# Side-chain choices in an antibody against a DUF4242 protein

The starting design is an antibody Fv modelled against a bacterial DUF4242 domain-containing protein, with its binding loops lying across the target's helices and neighbouring loops.

Target sequence: MPRYLIERDLPGAANLTTEDLAKIARTSNDAVASLGVPYTWVTSYVAGDKIYCVHEAQDAETIREHARRGGFPCTLVAEVTNEFGPQTADLMPAR

Starting design: VH: QITLKESGPTLVKPTQTLTLTCTFSGFDFSALGILISWIRQPPGKALEWLASITDLNIKSYNPSLKSRLTVTKDTSKNQVVLTMTNMDPVDTATYYCARVYKNTADYWGQGTLVTVSS VL: DIQMTQSPSSLSTSVGDRVTITCRASQDIRKFLAWYQQKPGKAPKLLIYDASNLQSGVASRFSGSGSGTDFTFTISSLQPEDVATYFCQQAVNYSLTFGQGTKLEIK

Computed backbone of the complex, before any changes:
């Protein structure tokens, strides 16, 4: 399934407590369950007044439907076409 | 029966802060995907969304007005409160609170006309 | 940034006539369009969601169609109580955006 990066503008996100995040997570899981299609919530990052989410779904429309059902802001939906990190340097052929 | 009702001042002087309260009943604010939104309508003009809030304190603001708006809730009183700073005569409008589900406002309060004048 | 443009701005017609109002979105909103009725001095009332779905308790003479960027709202046989302003609204994202409205009057 394609992977998506989602940006959510959420004023005051930096002040969300662990209890707040647990409630948000339950709401997100309920929204996922209501979709009736394959959907994976991978992880989310709270950064300043934003939440960045990584989800996997068939298309961006499904990502936006999750947001509509959960009542979540959805500022940007971008398909992740590539991922890399420090270990990517080791992929240069030597054998 | 789902109801929403706006309350607050009907006359505000320029530069003052407007505070409006939405009192609602007949639905579970904690239900999946439910928001309370503030929407205004200047006389004879289009509706303009201002702000939304969920029971989880997920808040959203109209970007053009964001610096002037604050939305809060008091769950124990079934109330949502809008604060709008530095009021100007162009802010004269009917202010509505509405229940929103899947980005559609399915129930509205009767609205309150707020006039900004010296 | 989604802009909603309605046509016509006003319409005057007779009881029993078929009324058609159009709404155009500045970008693809798929089926996520709502129609509202607002009578003078009253709050808007939701008539149609998801372009074509009639809200509970709404008369069957009201209908909607379309997807993508072009949408149509129809009253099959105009009644006197339908004098109102009608608004479309994009429901694809949280930043609710409304059309400028169509004022419907009876001759």
């Amino acid at each position: 399934m394609p992977r998506y990066l989602i940006e959510r503008d959420l004023p005051g996100a930096a002040n969300l407590t662990t209890e707040d995040l647990a409630k948000i997570a339950r709401t997100s899981n309920d929204a996922v369950a209501s979709l009736g299609v394959p959907y994976t919530w991978v992880t989310s990052y709270v950064a300043g007044d934003k939440i960045y989410c990584v989800h996997e779904a068939q298309d961006a429309e499904t990502i936006r439907e999750h947001a509509r059902r959960g009542g979540f802001p959805c500022t940007l939906v971008a398909e992740v076409t590539n991922e890399f990190g420090p270990q990517t340097a080791d992929l240069m052929p030597a054998r | 029966q789902i109801t929403l009702k706006e309350s607050g001042p009907t006359l505000v002087k320029p530069t003052q802060t407007l505070t409006l309260t939405c009192t609602f009943s007949g639905f579970d604010f904690s239900a999946l995907g439910i928001l309370i939104s503030w929407i205004r309508q200047p006389p004879g003009k289009a509706l303009e969304w201002l702000a939304s809030i969920t029971d989880l304190n997920i808040k959203s603001y109209n970007p053009s007005l964001k610096s002037r708006l604050t939305v809060t809730k008091d769950t124990s009183k079934n109330q949502v409160v809008l604060t709008m700073t530095n009021m100007d005569p162009v802010d004269t409008a009917t202010y509505y609170c509405a229940r929103v589900y899947k980005n559609t406002a399915d129930y509205w309060g009767q609205g309150t006309l707020v006039t900004v004048s010296s | 940034d989604i802009q909603m443009t309605q046509s016509p701005s006003s319409l005057s017609t007779s009881v029993g006539d078929r009324v058609t109002i159009t709404c155009r979105a500045s970008q693809d909103i798929r089926k996520f369009l709502a129609w509202y009725q607002q009578k003078p001095g009253k709050a808007p009332k939701l008539l149609i969601y998801d372009a074509s779905n009639l809200q509970s308790g709404v008369a069957s003479r009201f209908s909607g169609s379309g997807s993508g960027t072009d949408f149509t709202f129809t009253i099959s046989s105009l009644q006197p109580e339908d004098v109102a302003t009608y608004f479309c609204q994009q429901a694809v994202n949280y930043s609710l955006t409304f059309g400028q409205g169509t004022k419907l009057e009876i001759k």

Residues are numbered sequentially along each chain, not by an antibody scheme. Binder residues are marked heavy or light, and unmarked residues belong to the target.

Heavy L32 rests against D30, A31 and R69, and heavy G33 makes a backbone-to-backbone hydrogen bond with R69. In CDR-H2, heavy L56 meets K23 and T27, heavy I58 covers L10, F72 and P73, and heavy Y61 lies on P11. Heavy K102 forms a salt bridge with E65 while sitting near the positive R69. Light R30 likewise pairs with E61 near the positive R68. Light F32 leans on R68, the backbone of light V92 hydrogen-bonds to it, and light Y94 contacts P73.

These structures and all effects on binding come from a prediction model, so they are presumably sensible guesses rather than measurements.

## Trial 1: light Y94V

Light Y94V, in CDR-L3, is predicted to be highly advantageous and gives the new working design. Both side chains rest on P73, so the contacts alone do not explain the gain. A compact, nonpolar valine may fit against this loop proline more easily than a bulky ring.

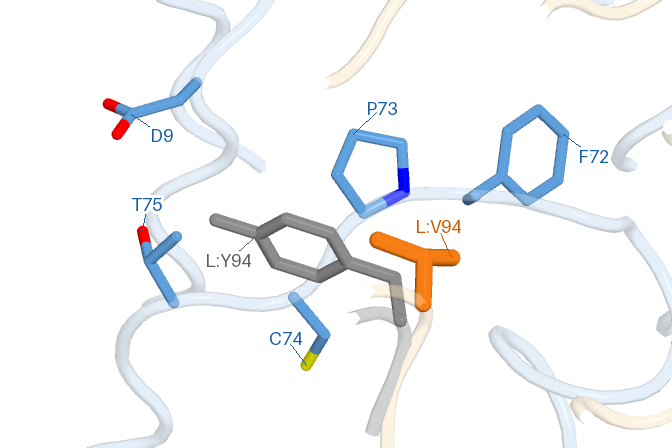
Light Y94V beside F72, P73 and C74, with the old side chain gray, the new one orange and target residues blue. Only one of the repeated predictions is pictured each time, with dashes for its possible hydrogen bonds; a bond that most other predictions lack is treated as absent in the text.

## Trial 2: heavy G33N

In CDR-H1, heavy G33N is predicted to be severely damaging and is dropped. The glycine skims R69, G70 and G71, whereas the variant cannot be placed reliably. There may be no room for a side chain where the backbones approach so closely.

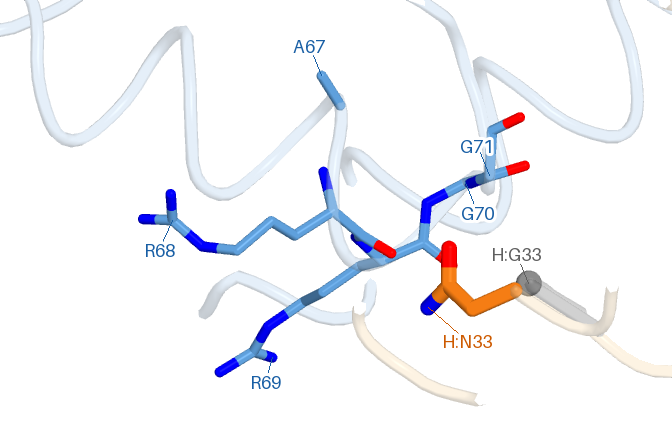
Heavy G33N laid onto the earlier pose, near R69, G70 and G71.

## Trial 3: light V94D

The prediction for light V94D is strongly damaging, so valine stays. Aspartate still meets P73, but a proline ring offers its charge no partner. Partly shielding a carboxylate from water is the likely cost.

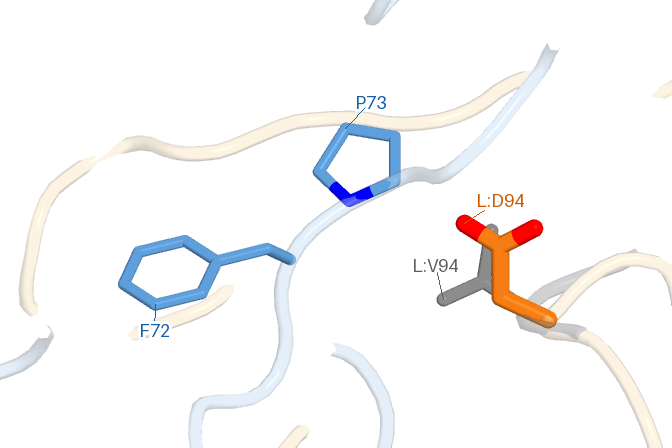
Light V94D next to F72 and P73.

## Trial 4: heavy L56I

Heavy L56I, in CDR-H2, is predicted to be advantageous and joins the working design. Before and after, the side chain lies on the helical residues K23, I24 and T27. With partners and size unchanged, isoleucine's branching nearer the backbone may simply match this surface better.

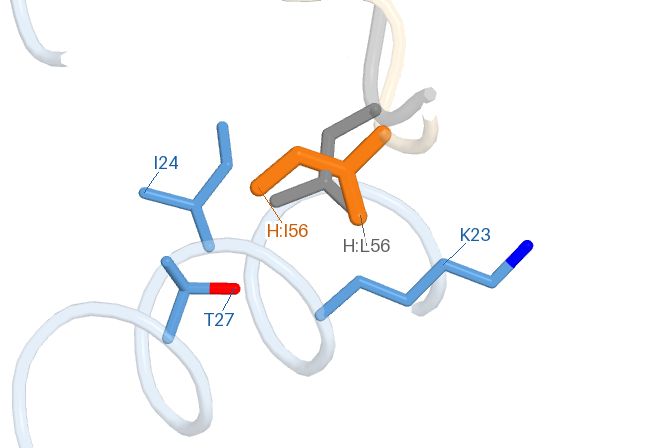
Heavy L56I against K23, I24 and T27.

## Trial 5: heavy Y61W

Enlarging the ring with heavy Y61W is predicted to be damaging, and tyrosine is kept. Tryptophan preserves the contact with P11, and heavy I58 even gains one with I24. These contacts leave the setback unexplained, though the larger ring may sit awkwardly on a small proline.

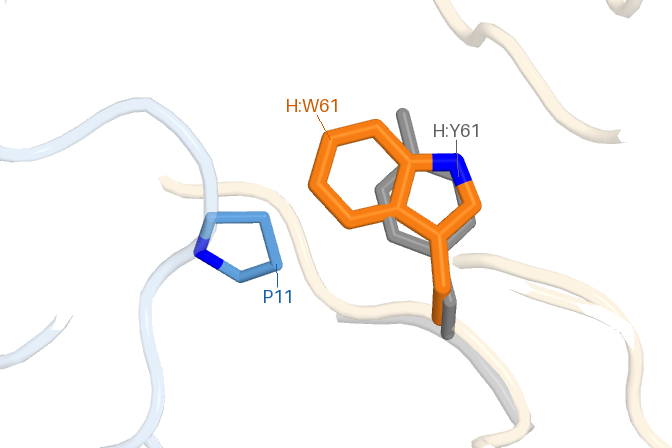
Heavy Y61W beside P11.

## Trial 6: heavy I56G

Heavy I56G is expected to be very damaging, so isoleucine remains. The mutation removes the side chain covering K23, I24 and T27, and no dependable binding arrangement emerges. Nonpolar contact with this helix seems to help anchor the antibody.

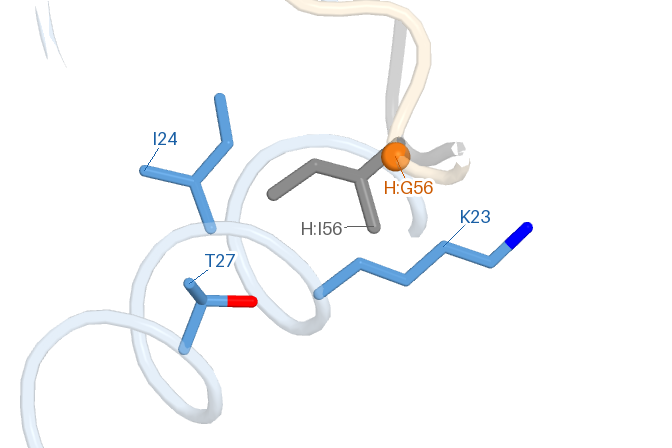
Heavy I56G superimposed on the earlier pose, with K23, I24 and T27.

## Trial 7: heavy K102G

In CDR-H3, heavy K102G is predicted to be strongly damaging and is set aside. Lysine pairs with E65 and lies along R68 and R69, while glycine only grazes R68. Light R30 also loses its packing against E61. The lysine's salt bridge and long side chain apparently outweigh any repulsion from R69.

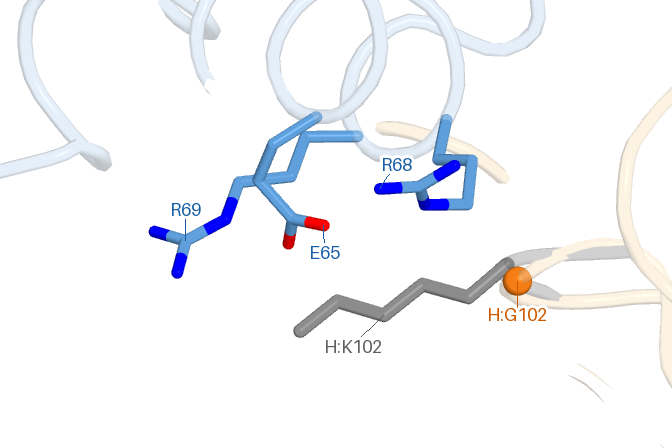
Heavy K102G among E65, R68 and R69.

## Trial 8: heavy I58L

Heavy I58L is predicted to be tolerated, with no clear change, so the working design keeps isoleucine. Leucine holds on to L10 and F72 and trades P73 for I24. This hydrophobic patch seems to accept either shape.

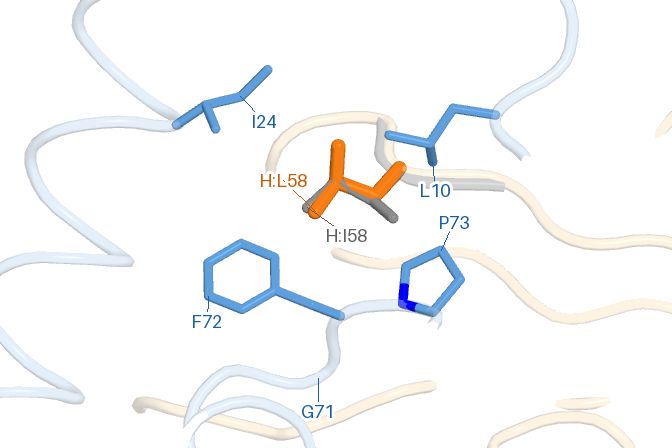
Heavy I58L with L10, I24, F72 and P73.

## Trial 9: heavy T54M

Also in CDR-H2, heavy T54M comes out neutral in the prediction and is not carried forward. Threonine scarcely reaches G71, whereas methionine settles against it, and heavy I58 picks up I24. Added contact need not improve a design; here the cost of ordering a flexible methionine may cancel it.

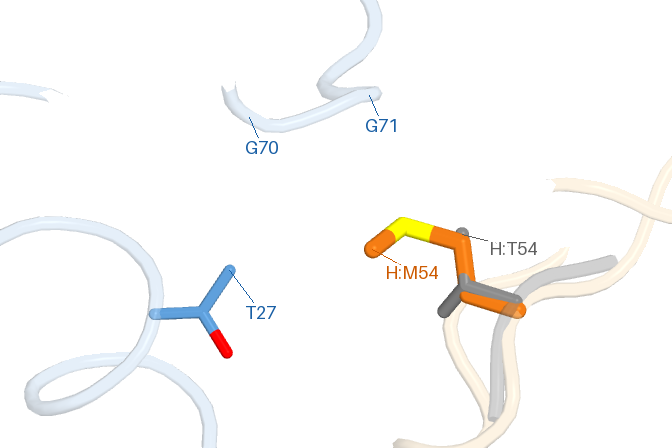
Heavy T54M near T27, G70 and G71.

## Trial 10: heavy L32W

Heavy L32W, in CDR-H1, is predicted to be severely damaging, and leucine stays. Tryptophan retains D30, A31 and R69 and extends to S34, but the backbone hydrogen bond between heavy G33 and R69 disappears. The bulky ring probably pushes the binder's loop out of position.

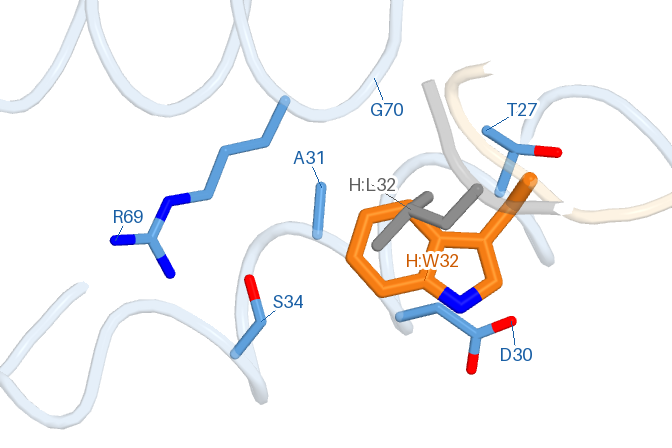
Heavy L32W against D30, A31, S34 and R69.

## Trial 11: heavy N103E

A strongly damaging effect is predicted for heavy N103E in CDR-H3, so it is discarded. Asparagine only brushes R68, while glutamate presses against it without forming a salt bridge. An acid beside an arginine looks attractive, but the longer, charged side chain may crowd the site or lose water without compensation.

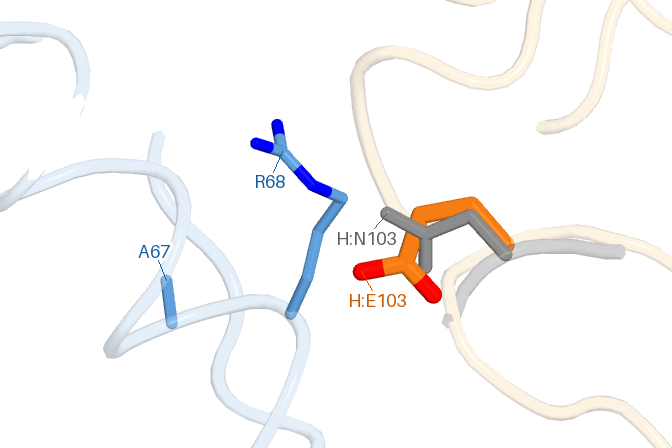
Heavy N103E beside A67 and R68.

## Trial 12: heavy L32D

Heavy L32D is predicted to be highly damaging and is not kept. Leucine's packing on D30, A31 and R69 gives way to contact with T27, and the new carboxylate sits near that of D30. Lost nonpolar contact and charge repulsion plausibly both contribute.

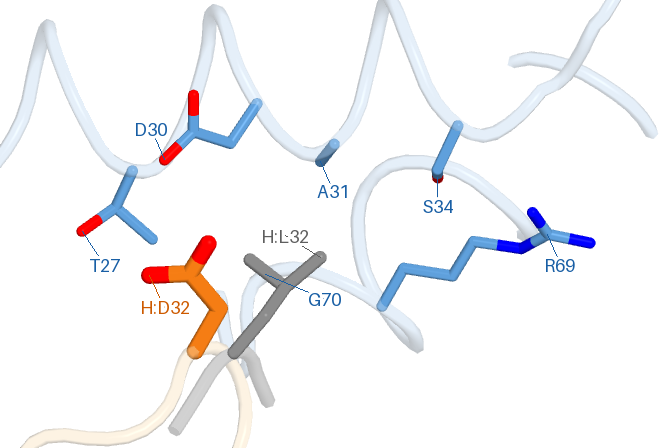
Heavy L32D with T27, D30, A31 and R69.

## Trial 13: heavy L32G

Removing the side chain with heavy L32G is predicted to be very damaging, leaving the working design unchanged. Of leucine's contacts with D30, A31 and R69, only a faint touch on R69 survives. Elsewhere R68 gains a hydrogen bond from the heavy K102 backbone and a salt bridge with light D50, apparently too little to replace the leucine.

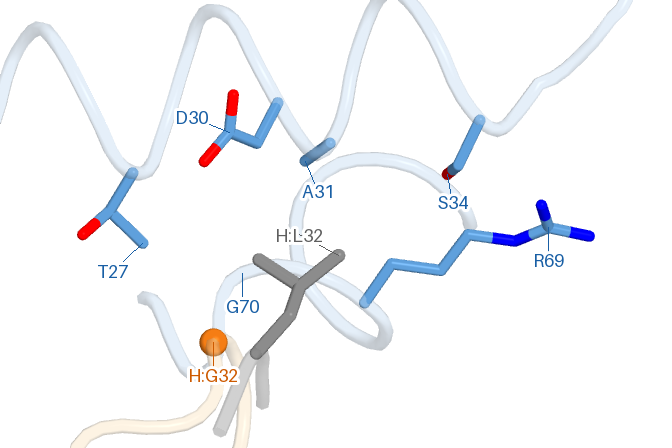
Heavy L32G near D30, A31 and R69.

## Trial 14: heavy S60K

Heavy S60K, in CDR-H2, is computed to be severely damaging and is dropped. Serine sits at the edge of contact with P73, while the lysine variant's placement is uncertain. A long, charged side chain may not fit beside this nonpolar patch.

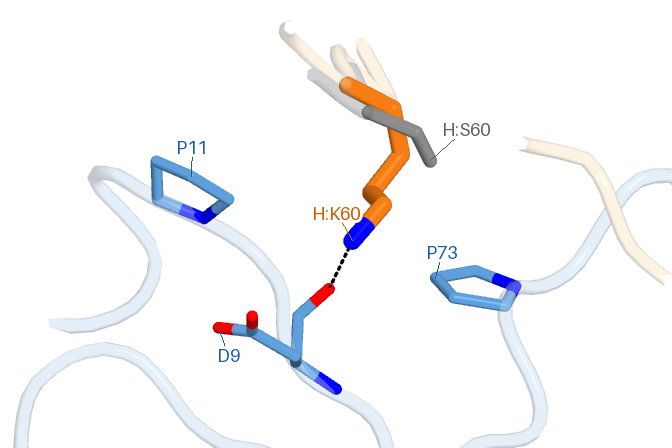
Heavy S60K overlaid on the earlier pose, near D9, P11 and P73.

## Trial 15: heavy L32R

For heavy L32R the prediction is strongly damaging, so leucine keeps its place on D30, A31 and R69. The variant has no trustworthy pose to interpret. Arginine could in principle pair with D30, but its bulk and the nearby positive R69 may count against it.

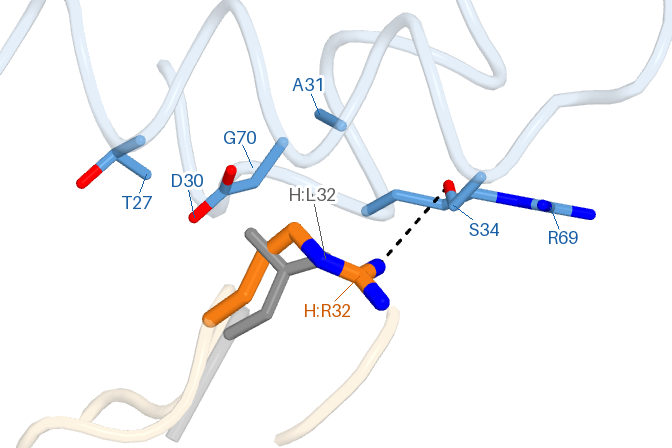
Heavy L32R laid onto the earlier pose, with D30, A31 and R69.

## Trial 16: light R30G

Light R30G, in CDR-L1, is predicted to be advantageous and enters the working design. Glycine gives up the salt bridge and packing with E61, and heavy L32 no longer rests on R69. In exchange, R68 gains a salt bridge with light D50 and hydrogen bonds with the backbones of heavy K102 and light A91. Removing a nearby positive charge may let R68 settle between the chains.

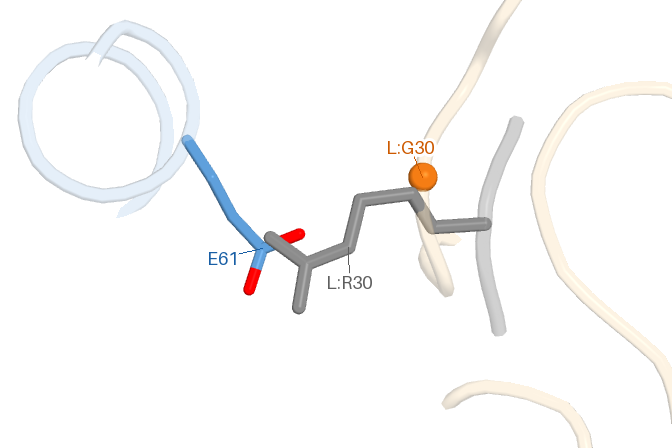
Light R30G beside E61.

## Trial 17: light D50W

In CDR-L2, light D50W is predicted to be highly damaging, so aspartate stays. Tryptophan finds no lasting target contact, and R68 loses the salt bridge along with its bonds to heavy K102 and light A91. Heavy I58 also leaves L10. Heavy L32 regains R69 and the light V92 backbone bonds to R68, but these seem poor substitutes for the arrangement around the aspartate.

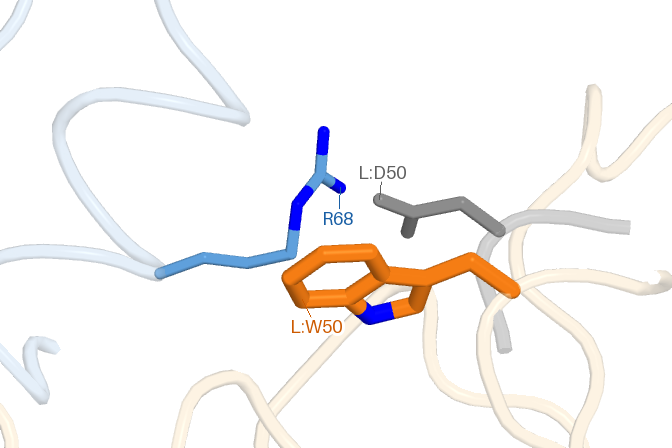
Light D50W near R68.

## Trial 18: heavy N103S

Heavy N103S is predicted to be tolerated, making no real difference, and asparagine is retained. Both residues merely brush R68. Light N93 loses its packing and hydrogen bond with C74 at no evident net cost. Taken with heavy N103E, this suggests that a small, uncharged side chain suits the position.

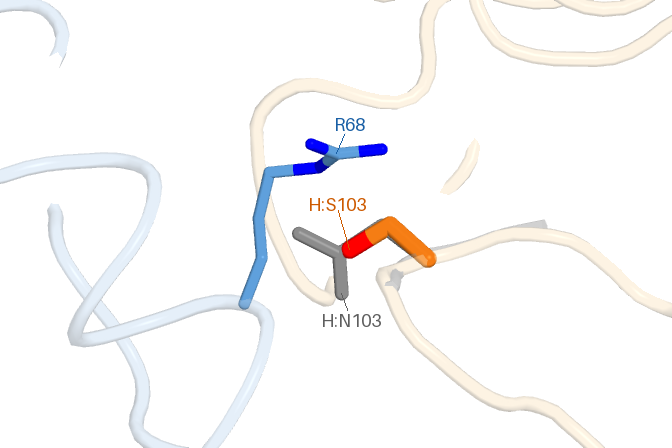
Heavy N103S next to R68.

## The resulting design

The best design in the series combines light Y94V, heavy L56I and light R30G. It is predicted to be far better than the start, and its interface is modelled with confidence.

Final design: VH: QITLKESGPTLVKPTQTLTLTCTFSGFDFSALGILISWIRQPPGKALEWLASITDINIKSYNPSLKSRLTVTKDTSKNQVVLTMTNMDPVDTATYYCARVYKNTADYWGQGTLVTVSS VL: DIQMTQSPSSLSTSVGDRVTITCRASQDIGKFLAWYQQKPGKAPKLLIYDASNLQSGVASRFSGSGSGTDFTFTISSLQPEDVATYFCQQAVNVSLTFGQGTKLEIK

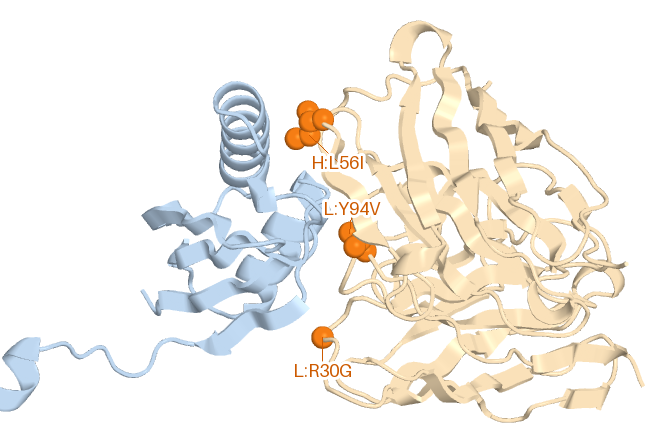
The final complex, with the target pale blue, the binder pale orange and the side chains that differ from the start as orange spheres.

## What this target wants from a binder

The predictions favor moderately sized aliphatic side chains at the main packing sites: heavy L32 on D30 and A31, heavy I56 on K23, I24 and T27, isoleucine or leucine at heavy 58 by L10 and F72, and light V94 on P73. Against P11, they prefer tyrosine to tryptophan at heavy 61.

Along the charged helix, they favor heavy K102 paired with E65, heavy G33 bonded to the R69 backbone, and R68 held by light D50, light F32 and nearby backbone groups. Glycine is preferred to arginine at light 30, even at the price of a salt bridge.

They argue against tryptophan at heavy 32 or light 50, asparagine at heavy 33, and glycine at heavy 32, 56 or 102. They also disfavor either charge at heavy 32, lysine at heavy 60, aspartate at light 94 and glutamate at heavy 103.